The target is a DUF1289 domain-containing protein from unclassified Gammaproteobacteria, possibly just one domain of it. Its site combines helical surface with neighboring loops and mixes hydrophobic and charged side chains.

Target sequence: MSVLSPCISVCLHDPATDYCYGCGRTRAEIQTWKSPQTDQEWKTKNLEEIKARLSGFQHEAFERSYAYKKKHGVSPIKELKLKGEYK

The starting binder is an antibody Fv: VH: QVQLVQSGAEVKKPGASVKVSCKASGYTFTIFDINWVRQAPGQGLEWMGWIYPSTDKTNYAQKVQGRVTMTADTSTSTAYMDLRSLRSDDTAVYYCARLPDWLYVAIGSDQAVWGQGTTVTVSS VL: DIVMTQTPLSLSVTPGQPASISCKSSQSLLNSFGINQLYWYLQKPGQPPQLLIYEASNRASGVPDRFSGSGSGTDFTLKISRVEAEDVGIYYCMQILHPPATFGQGTKVEIK

This is the structural model for those sequences.
Amino acid sequence: MSVLSPCISVCLHDPATDYCYGCGRTRAEIQTWKSPQTDQEWKTKNLEEIKARLSGFQHEAFERSYAYKKKHGVSPIKELKLKGEYK
Amino acid sequence: QVQLVQSGAEVKKPGASVKVSCKASGYTFTIFDINWVRQAPGQGLEWMGWIYPSTDKTNYAQKVQGRVTMTADTSTSTAYMDLRSLRSDDTAVYYCARLPDWLYVAIGSDQAVWGQGTTVTVSS
Amino acid sequence: DIVMTQTPLSLSVTPGQPASISCKSSQSLLNSFGINQLYWYLQKPGQPPQLLIYEASNRASGVPDRFSGSGSGTDFTLKISRVEAEDVGIYYCMQILHPPATFGQGTKVEIK
């Protein structure tokens, strides 16, 4: 089964670490996720790596958004954008 | 406008249970957690836990773990907090709230809001 | 649990005079991105708490500019440059870095 992308539509990165404030991926990791040659084992490992970059309420916020995305096909922030409830 | 409206005051005896409701309006209920916070008379605020309505996932404060159940009904946009085995030190005002959320603060789109509070009195 | 300690617990202020409230945490409130997860609330008599300051130093929407937050890591300060009658109530700091969310004991602000 394919690993669901951890993108939760935040799209803002910390200048010091390059980690996305939402999912914890670097820009390089995001590009690797997009490549058709990237296998599911790498994606599974990277998903564990990014969860380790988040702690406390940050980790919980990612997990809730990822669970929502699994259930509904879009992240909660993406849904707000589609409804026009996000600037 | 974003609003949380809670059920009315309750008087209970030790050992009983209480269920407080929190009806949400003005926003998409399923995508924000609902936190419960209580305040004993003359004392400060104590976080009890949260529920994420879309998945029913919960996180309870250790102090109330085992005695509390938080639920949500997405068809009525209402959250519930059920506290069992009541003791006199559970006497408090109970609030439901949307507390600041890291992701929505980060994108400039968070709206914190609190319900009006529900007084629960536990006396013998 | 992260312990939040406020000082003073009570203030009596002449209208128009400044007020300053300290909040200290038992561990750093900086998240993995260097952003303080520290919030200030005002609870007016008979009302639920209302958010004043988010992430240590940013005023919430509609909050007058006489309120300011400062500090980082473990030491934080809320200042009111000129206290008005409507500012009476109990001020709380709150952390949301790690569960459980925890609050300071509160600082009651009164008018002399």

Numbering runs sequentially along each chain. All structures and binding outcomes here come from computation, and none is measured.

What happens when heavy-chain CDR-H3 takes L to S at position 103 and Y to S at position 104?

Prediction: The pair underperforms badly in silico and is dropped. L103 packs against target I8 and A61, and Y104 against target I77 and L80. With the serines, no reliable pose emerges. Small polar side chains probably leave this hydrophobic surface uncovered, though the step cannot apportion the blame.

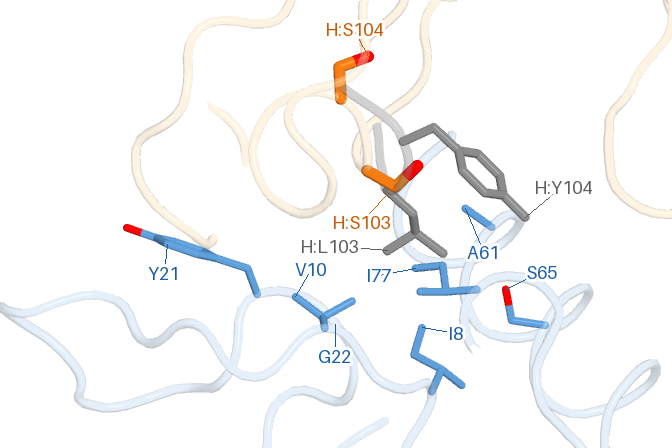
Heavy-chain L103S and Y104S near target I8, A61 and I77, with old side chains gray, new ones orange and target residues blue. Each close-up shows one of several predicted models, with close polar atoms joined by dashes; a bond that most other predictions lack is treated as absent in the text.

How about I to V at heavy-chain position 107, together with L to Q at light-chain position 97?

Prediction: The calculation strongly disfavors the combination. Heavy-chain I107 nestles against target V10, I77 and Y86, while light-chain L97 makes a backbone-to-backbone hydrogen bond with target F57. The variant cannot be placed confidently. Valine may reach less far, or glutamine may unsettle its loop.

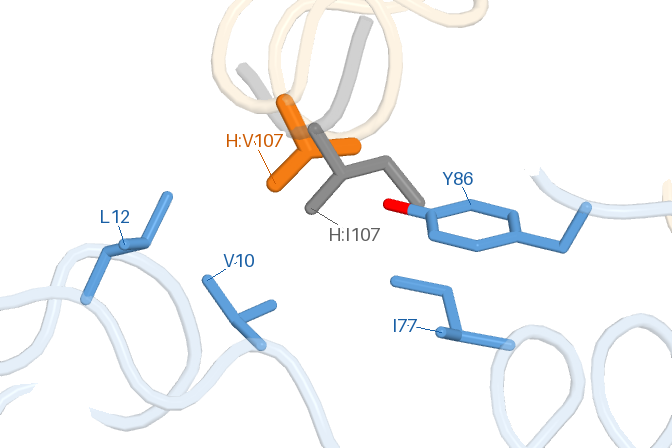
Heavy-chain I107V beside target V10, L12, I77 and Y86.

What follows from P to E at light-chain position 99, in CDR-L3?

Prediction: This underperforms the starting design in silico. The proline rests on target G56 and F57, whereas the glutamate variant has an uncertain pose. Losing the ring may loosen the loop, and a negative charge may sit poorly near target E60.

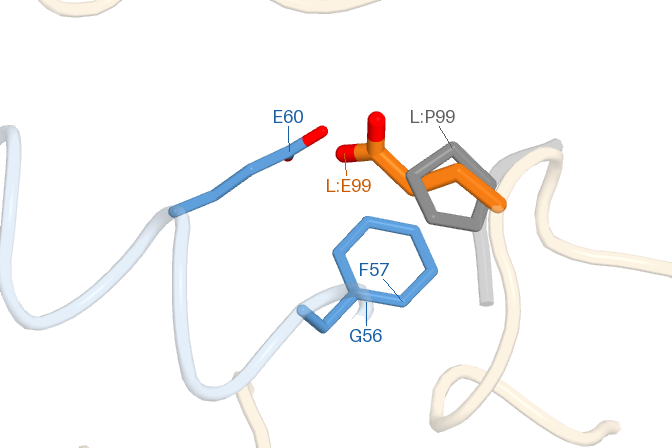
Light-chain P99E, overlaid on the earlier pose, with target G56, F57 and E60.

Suppose the only mutation is L to E at heavy-chain position 103?

Prediction: It is heavily disfavored by the calculation. The leucine's fit against target I8 and A61 gives way to an unreliable pose. Burying a carboxylate among nonpolar groups is costly, which plausibly explains the result.

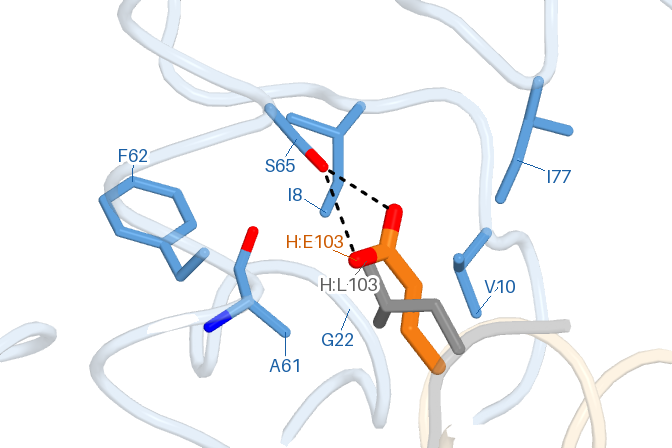
Heavy-chain L103E among target I8, V10, G22, A61 and I77.

How does Y to I at heavy-chain position 104 compare?

Prediction: Isoleucine underperforms in silico. Tyrosine lies across target I77 and L80, and without it the model settles on no trustworthy arrangement. Hydrophobicity alone seems insufficient, so the ring's breadth may matter.

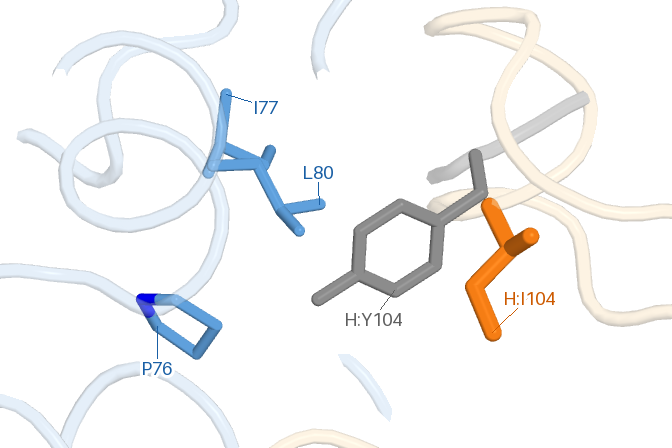
Heavy-chain Y104I next to target P76, I77 and L80.

What comes of two heavy-chain mutations, F to Y at position 32 and G to Y at position 108?

Prediction: The calculation disfavors them. F32, in CDR-H1, only grazes target L80, and G108, in CDR-H3, only brushes target K87. The variant's pose is uncertain, and such faint contacts do not explain the loss.

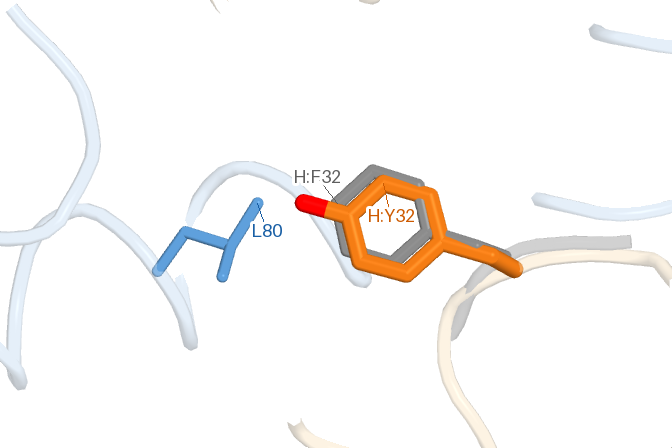
Heavy-chain F32Y beside target L80.

And Y to N at heavy-chain position 104?

Prediction: Asparagine also underperforms in silico, so the starting design remains the best design so far. No dependable pose replaces the tyrosine's packing on target I77 and L80. A short polar amide is presumably a poor cover for those aliphatic side chains.

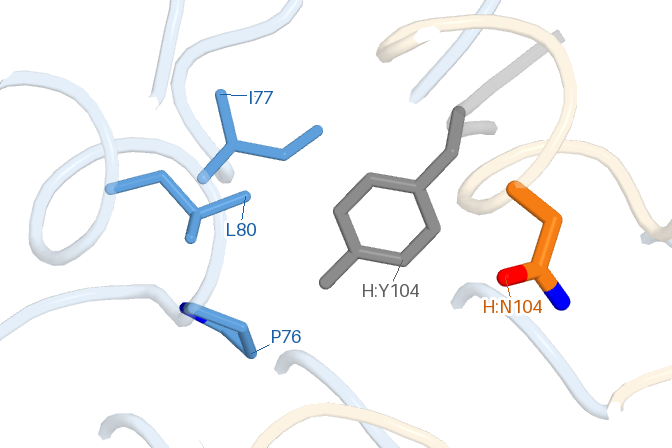
Heavy-chain Y104N, superimposed on the earlier pose, with target P76, I77 and L80.

What if S to D at heavy-chain position 54 accompanies S to N at light-chain position 32?

Prediction: The pair outperforms the start in silico, and both mutations are carried forward. In CDR-H2, D54 keeps the serine's packing on target Y68 and its hydrogen bonds to target K71 and H72. It adds a salt bridge to K71 and packing on H72. In CDR-L1, N32 trades hydrogen bonds with target Q58 for one to the backbone of target R53.

Elsewhere, heavy-chain T28 gains a backbone hydrogen bond to target E85, while heavy-chain D101 loses its salt bridge to target R64. The new charge pairing is an attractive explanation, but neither mutation is tested alone.

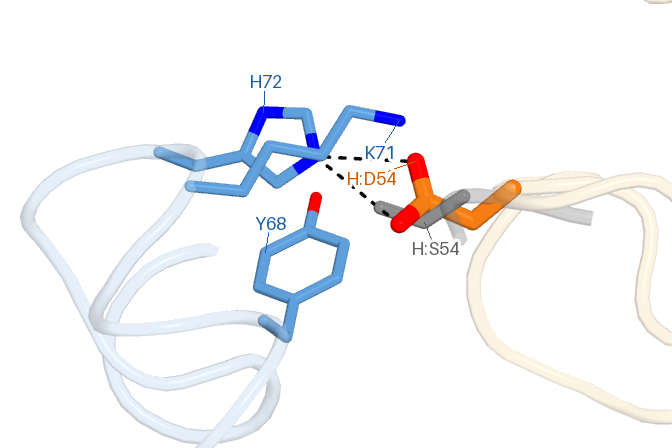
Heavy-chain S54D with target Y68, K71 and H72.

Does I to L at light-chain position 96 make a difference?

Prediction: Leucine is favored by the calculation and joins the best design so far. Like isoleucine, it packs on target F57, but its backbone now also hydrogen-bonds to target Q58. Heavy-chain K57 gains a salt bridge to target E60, although light-chain N31 and F33 slip off Q58 and the T28 backbone bond disappears. Moving the side-chain branch away from the backbone may let CDR-L3 settle differently.

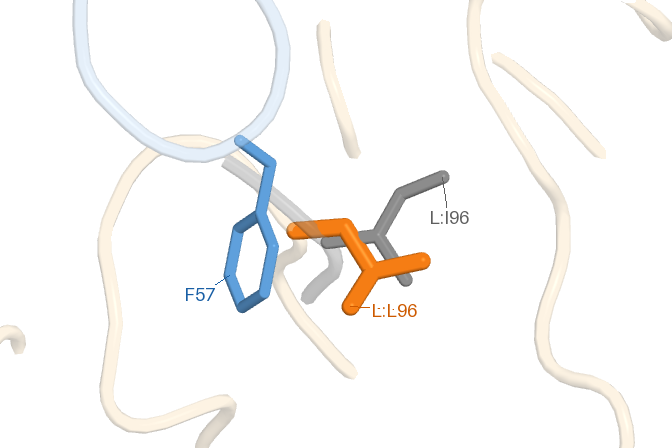
Light-chain I96L against target F57.

What does D to K at heavy-chain position 54 do?

Prediction: It underperforms the best design so far by a wide margin in silico. Aspartate pairs with target K71 and hydrogen-bonds to target H72, while lysine yields no credible pose. Repulsion from K71 is a likely cause, consistent with this position accepting serine and aspartate.

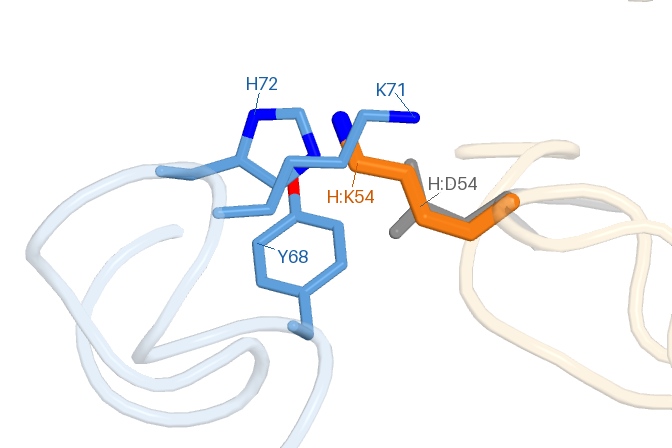
Heavy-chain D54K, placed on the earlier pose, with target Y68, K71 and H72.

Where do A to V at position 106 and I to P at position 107, both heavy-chain, take the design?

Prediction: The calculation disfavors them sharply. A106 hardly meets target L12, and V106 does pack on target Y86. But P107 holds no stable contact where isoleucine engages target V10, I77 and Y86, and light-chain L96 loses its bond to target Q58. Proline may distort CDR-H3, though its effect is not isolated.

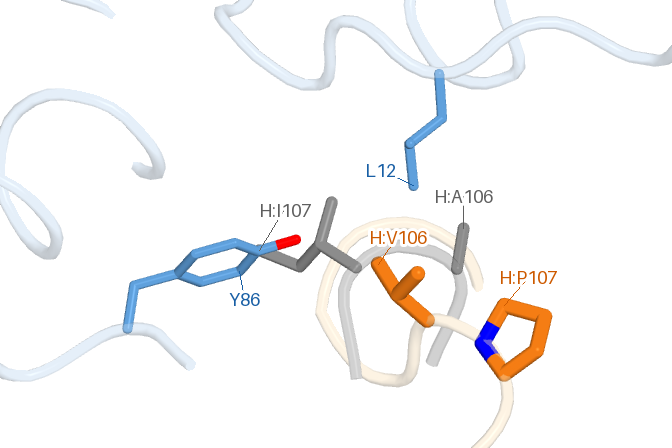
Heavy-chain I107P and A106V near target L12 and Y86, with the old binder overlaid on the new pose.

What about A to L at heavy-chain position 106, by itself?

Prediction: The two designs are roughly level in silico, and alanine stays. Leucine exchanges a glancing touch on target L12 for packing on target Y21, while heavy-chain I107 loses contact with target V10. Gain and loss may cancel.

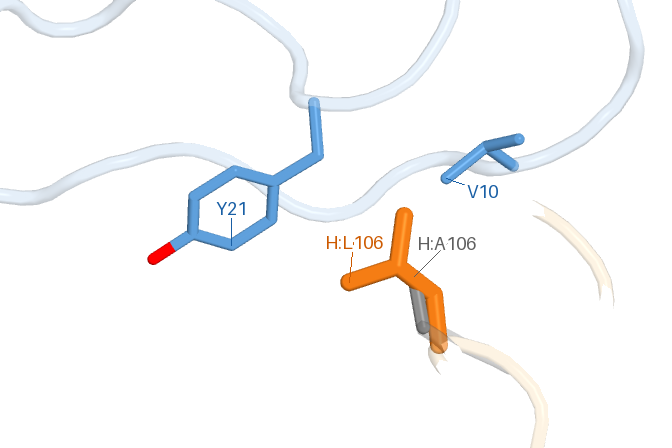
Heavy-chain A106L with target V10 and Y21.

How does the design respond to Y to E at heavy-chain position 104?

Prediction: Glutamate underperforms severely in silico. It makes no lasting contact in place of the packing on target I77 and L80. Its heavy-chain neighbors shift too: L103 leaves target I8 and A61, and W102 loses its hydrogen bond to the target Y21 backbone, though it picks up I8. With isoleucine and asparagine also trailing, this patch appears to suit a broad ring and to tolerate negative charge especially poorly.

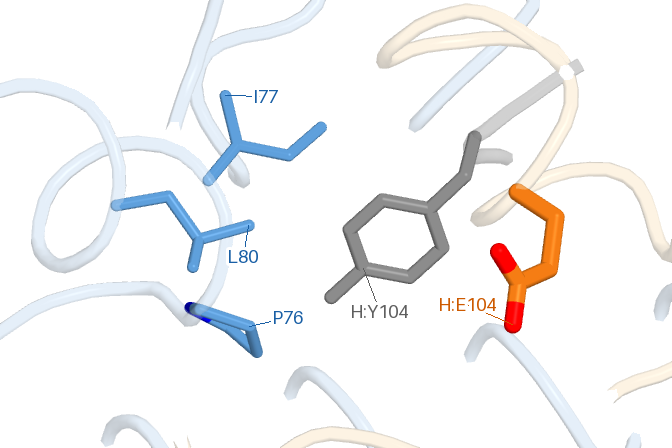
Heavy-chain Y104E beside target P76, I77 and L80.

What is the effect of S to F at heavy-chain position 109?

Prediction: Phenylalanine outperforms serine in silico and is kept. Serine packs only on target Y86, whereas the ring reaches both Y86 and L80, probably extending the hydrophobic cover supplied by heavy-chain Y104 and I107. Also on the heavy chain, T28 regains its backbone bond to target E85, I31 meets target E79, and L103 meets target G22.

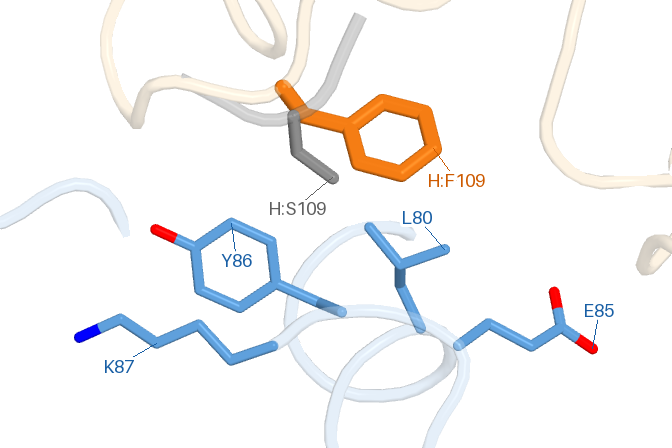
Heavy-chain S109F among target L80, E85, Y86 and K87.

How does L to G at light-chain position 97 fare?

Prediction: The calculation comes down hard against glycine. The backbone hydrogen bond to target F57 vanishes, leaving only faint contact with target G56 and F57. Heavy-chain I31, D33 and D54 also lose some packing. Glycine has the atoms to make that bond, so the leucine side chain probably helps hold the loop in shape.

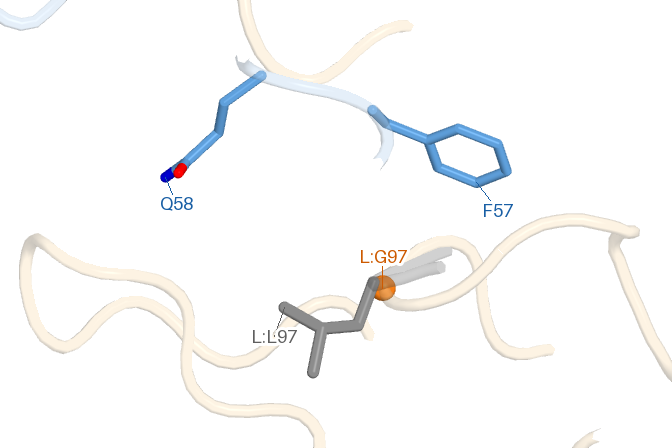
Light-chain L97G near target F57 and Q58.

The best design overall carries heavy-chain S to D at position 54 and S to F at position 109, plus light-chain S to N at position 32 and I to L at position 96. It far outperforms the start in silico, with a confidently predicted interface.

Its sequence is: VH: QVQLVQSGAEVKKPGASVKVSCKASGYTFTIFDINWVRQAPGQGLEWMGWIYPDTDKTNYAQKVQGRVTMTADTSTSTAYMDLRSLRSDDTAVYYCARLPDWLYVAIGFDQAVWGQGTTVTVSS VL: DIVMTQTPLSLSVTPGQPASISCKSSQSLLNNFGINQLYWYLQKPGQPPQLLIYEASNRASGVPDRFSGSGSGTDFTLKISRVEAEDVGIYYCMQLLHPPATFGQGTKVEIK

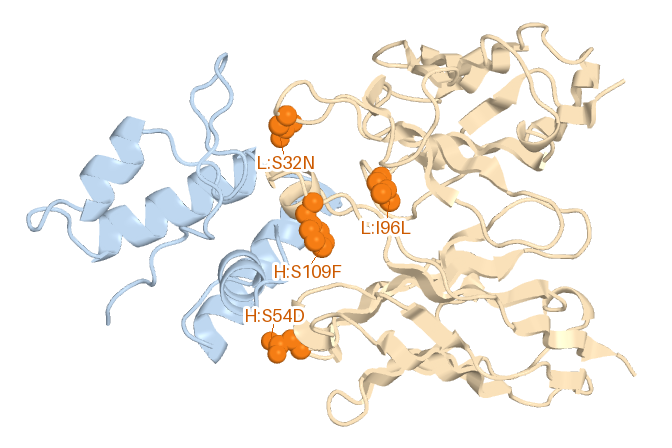
The whole final complex, with the target pale blue, the binder pale orange and side chains that differ from the start as orange spheres.

What, then, does this target want? The predictions favor a hydrophobic CDR-H3: leucine at heavy-chain 103 against target I8 and A61, tyrosine at 104 over I77 and L80, and phenylalanine at 109 across L80 and Y86. Isoleucine at 107 seems worth keeping, though it is only changed in pairs. At heavy-chain 54, they favor aspartate facing target K71, introduced alongside asparagine at light-chain 32. Around target F57, they favor light-chain leucines at 96 and 97, which supply backbone hydrogen bonds, and proline at 99.

They disfavor glutamate at heavy-chain 103 or 104, smaller side chains at 104, lysine at 54, and glycine at light-chain 97 or glutamate at 99. Extra bulk at heavy-chain 106 brings no predicted gain.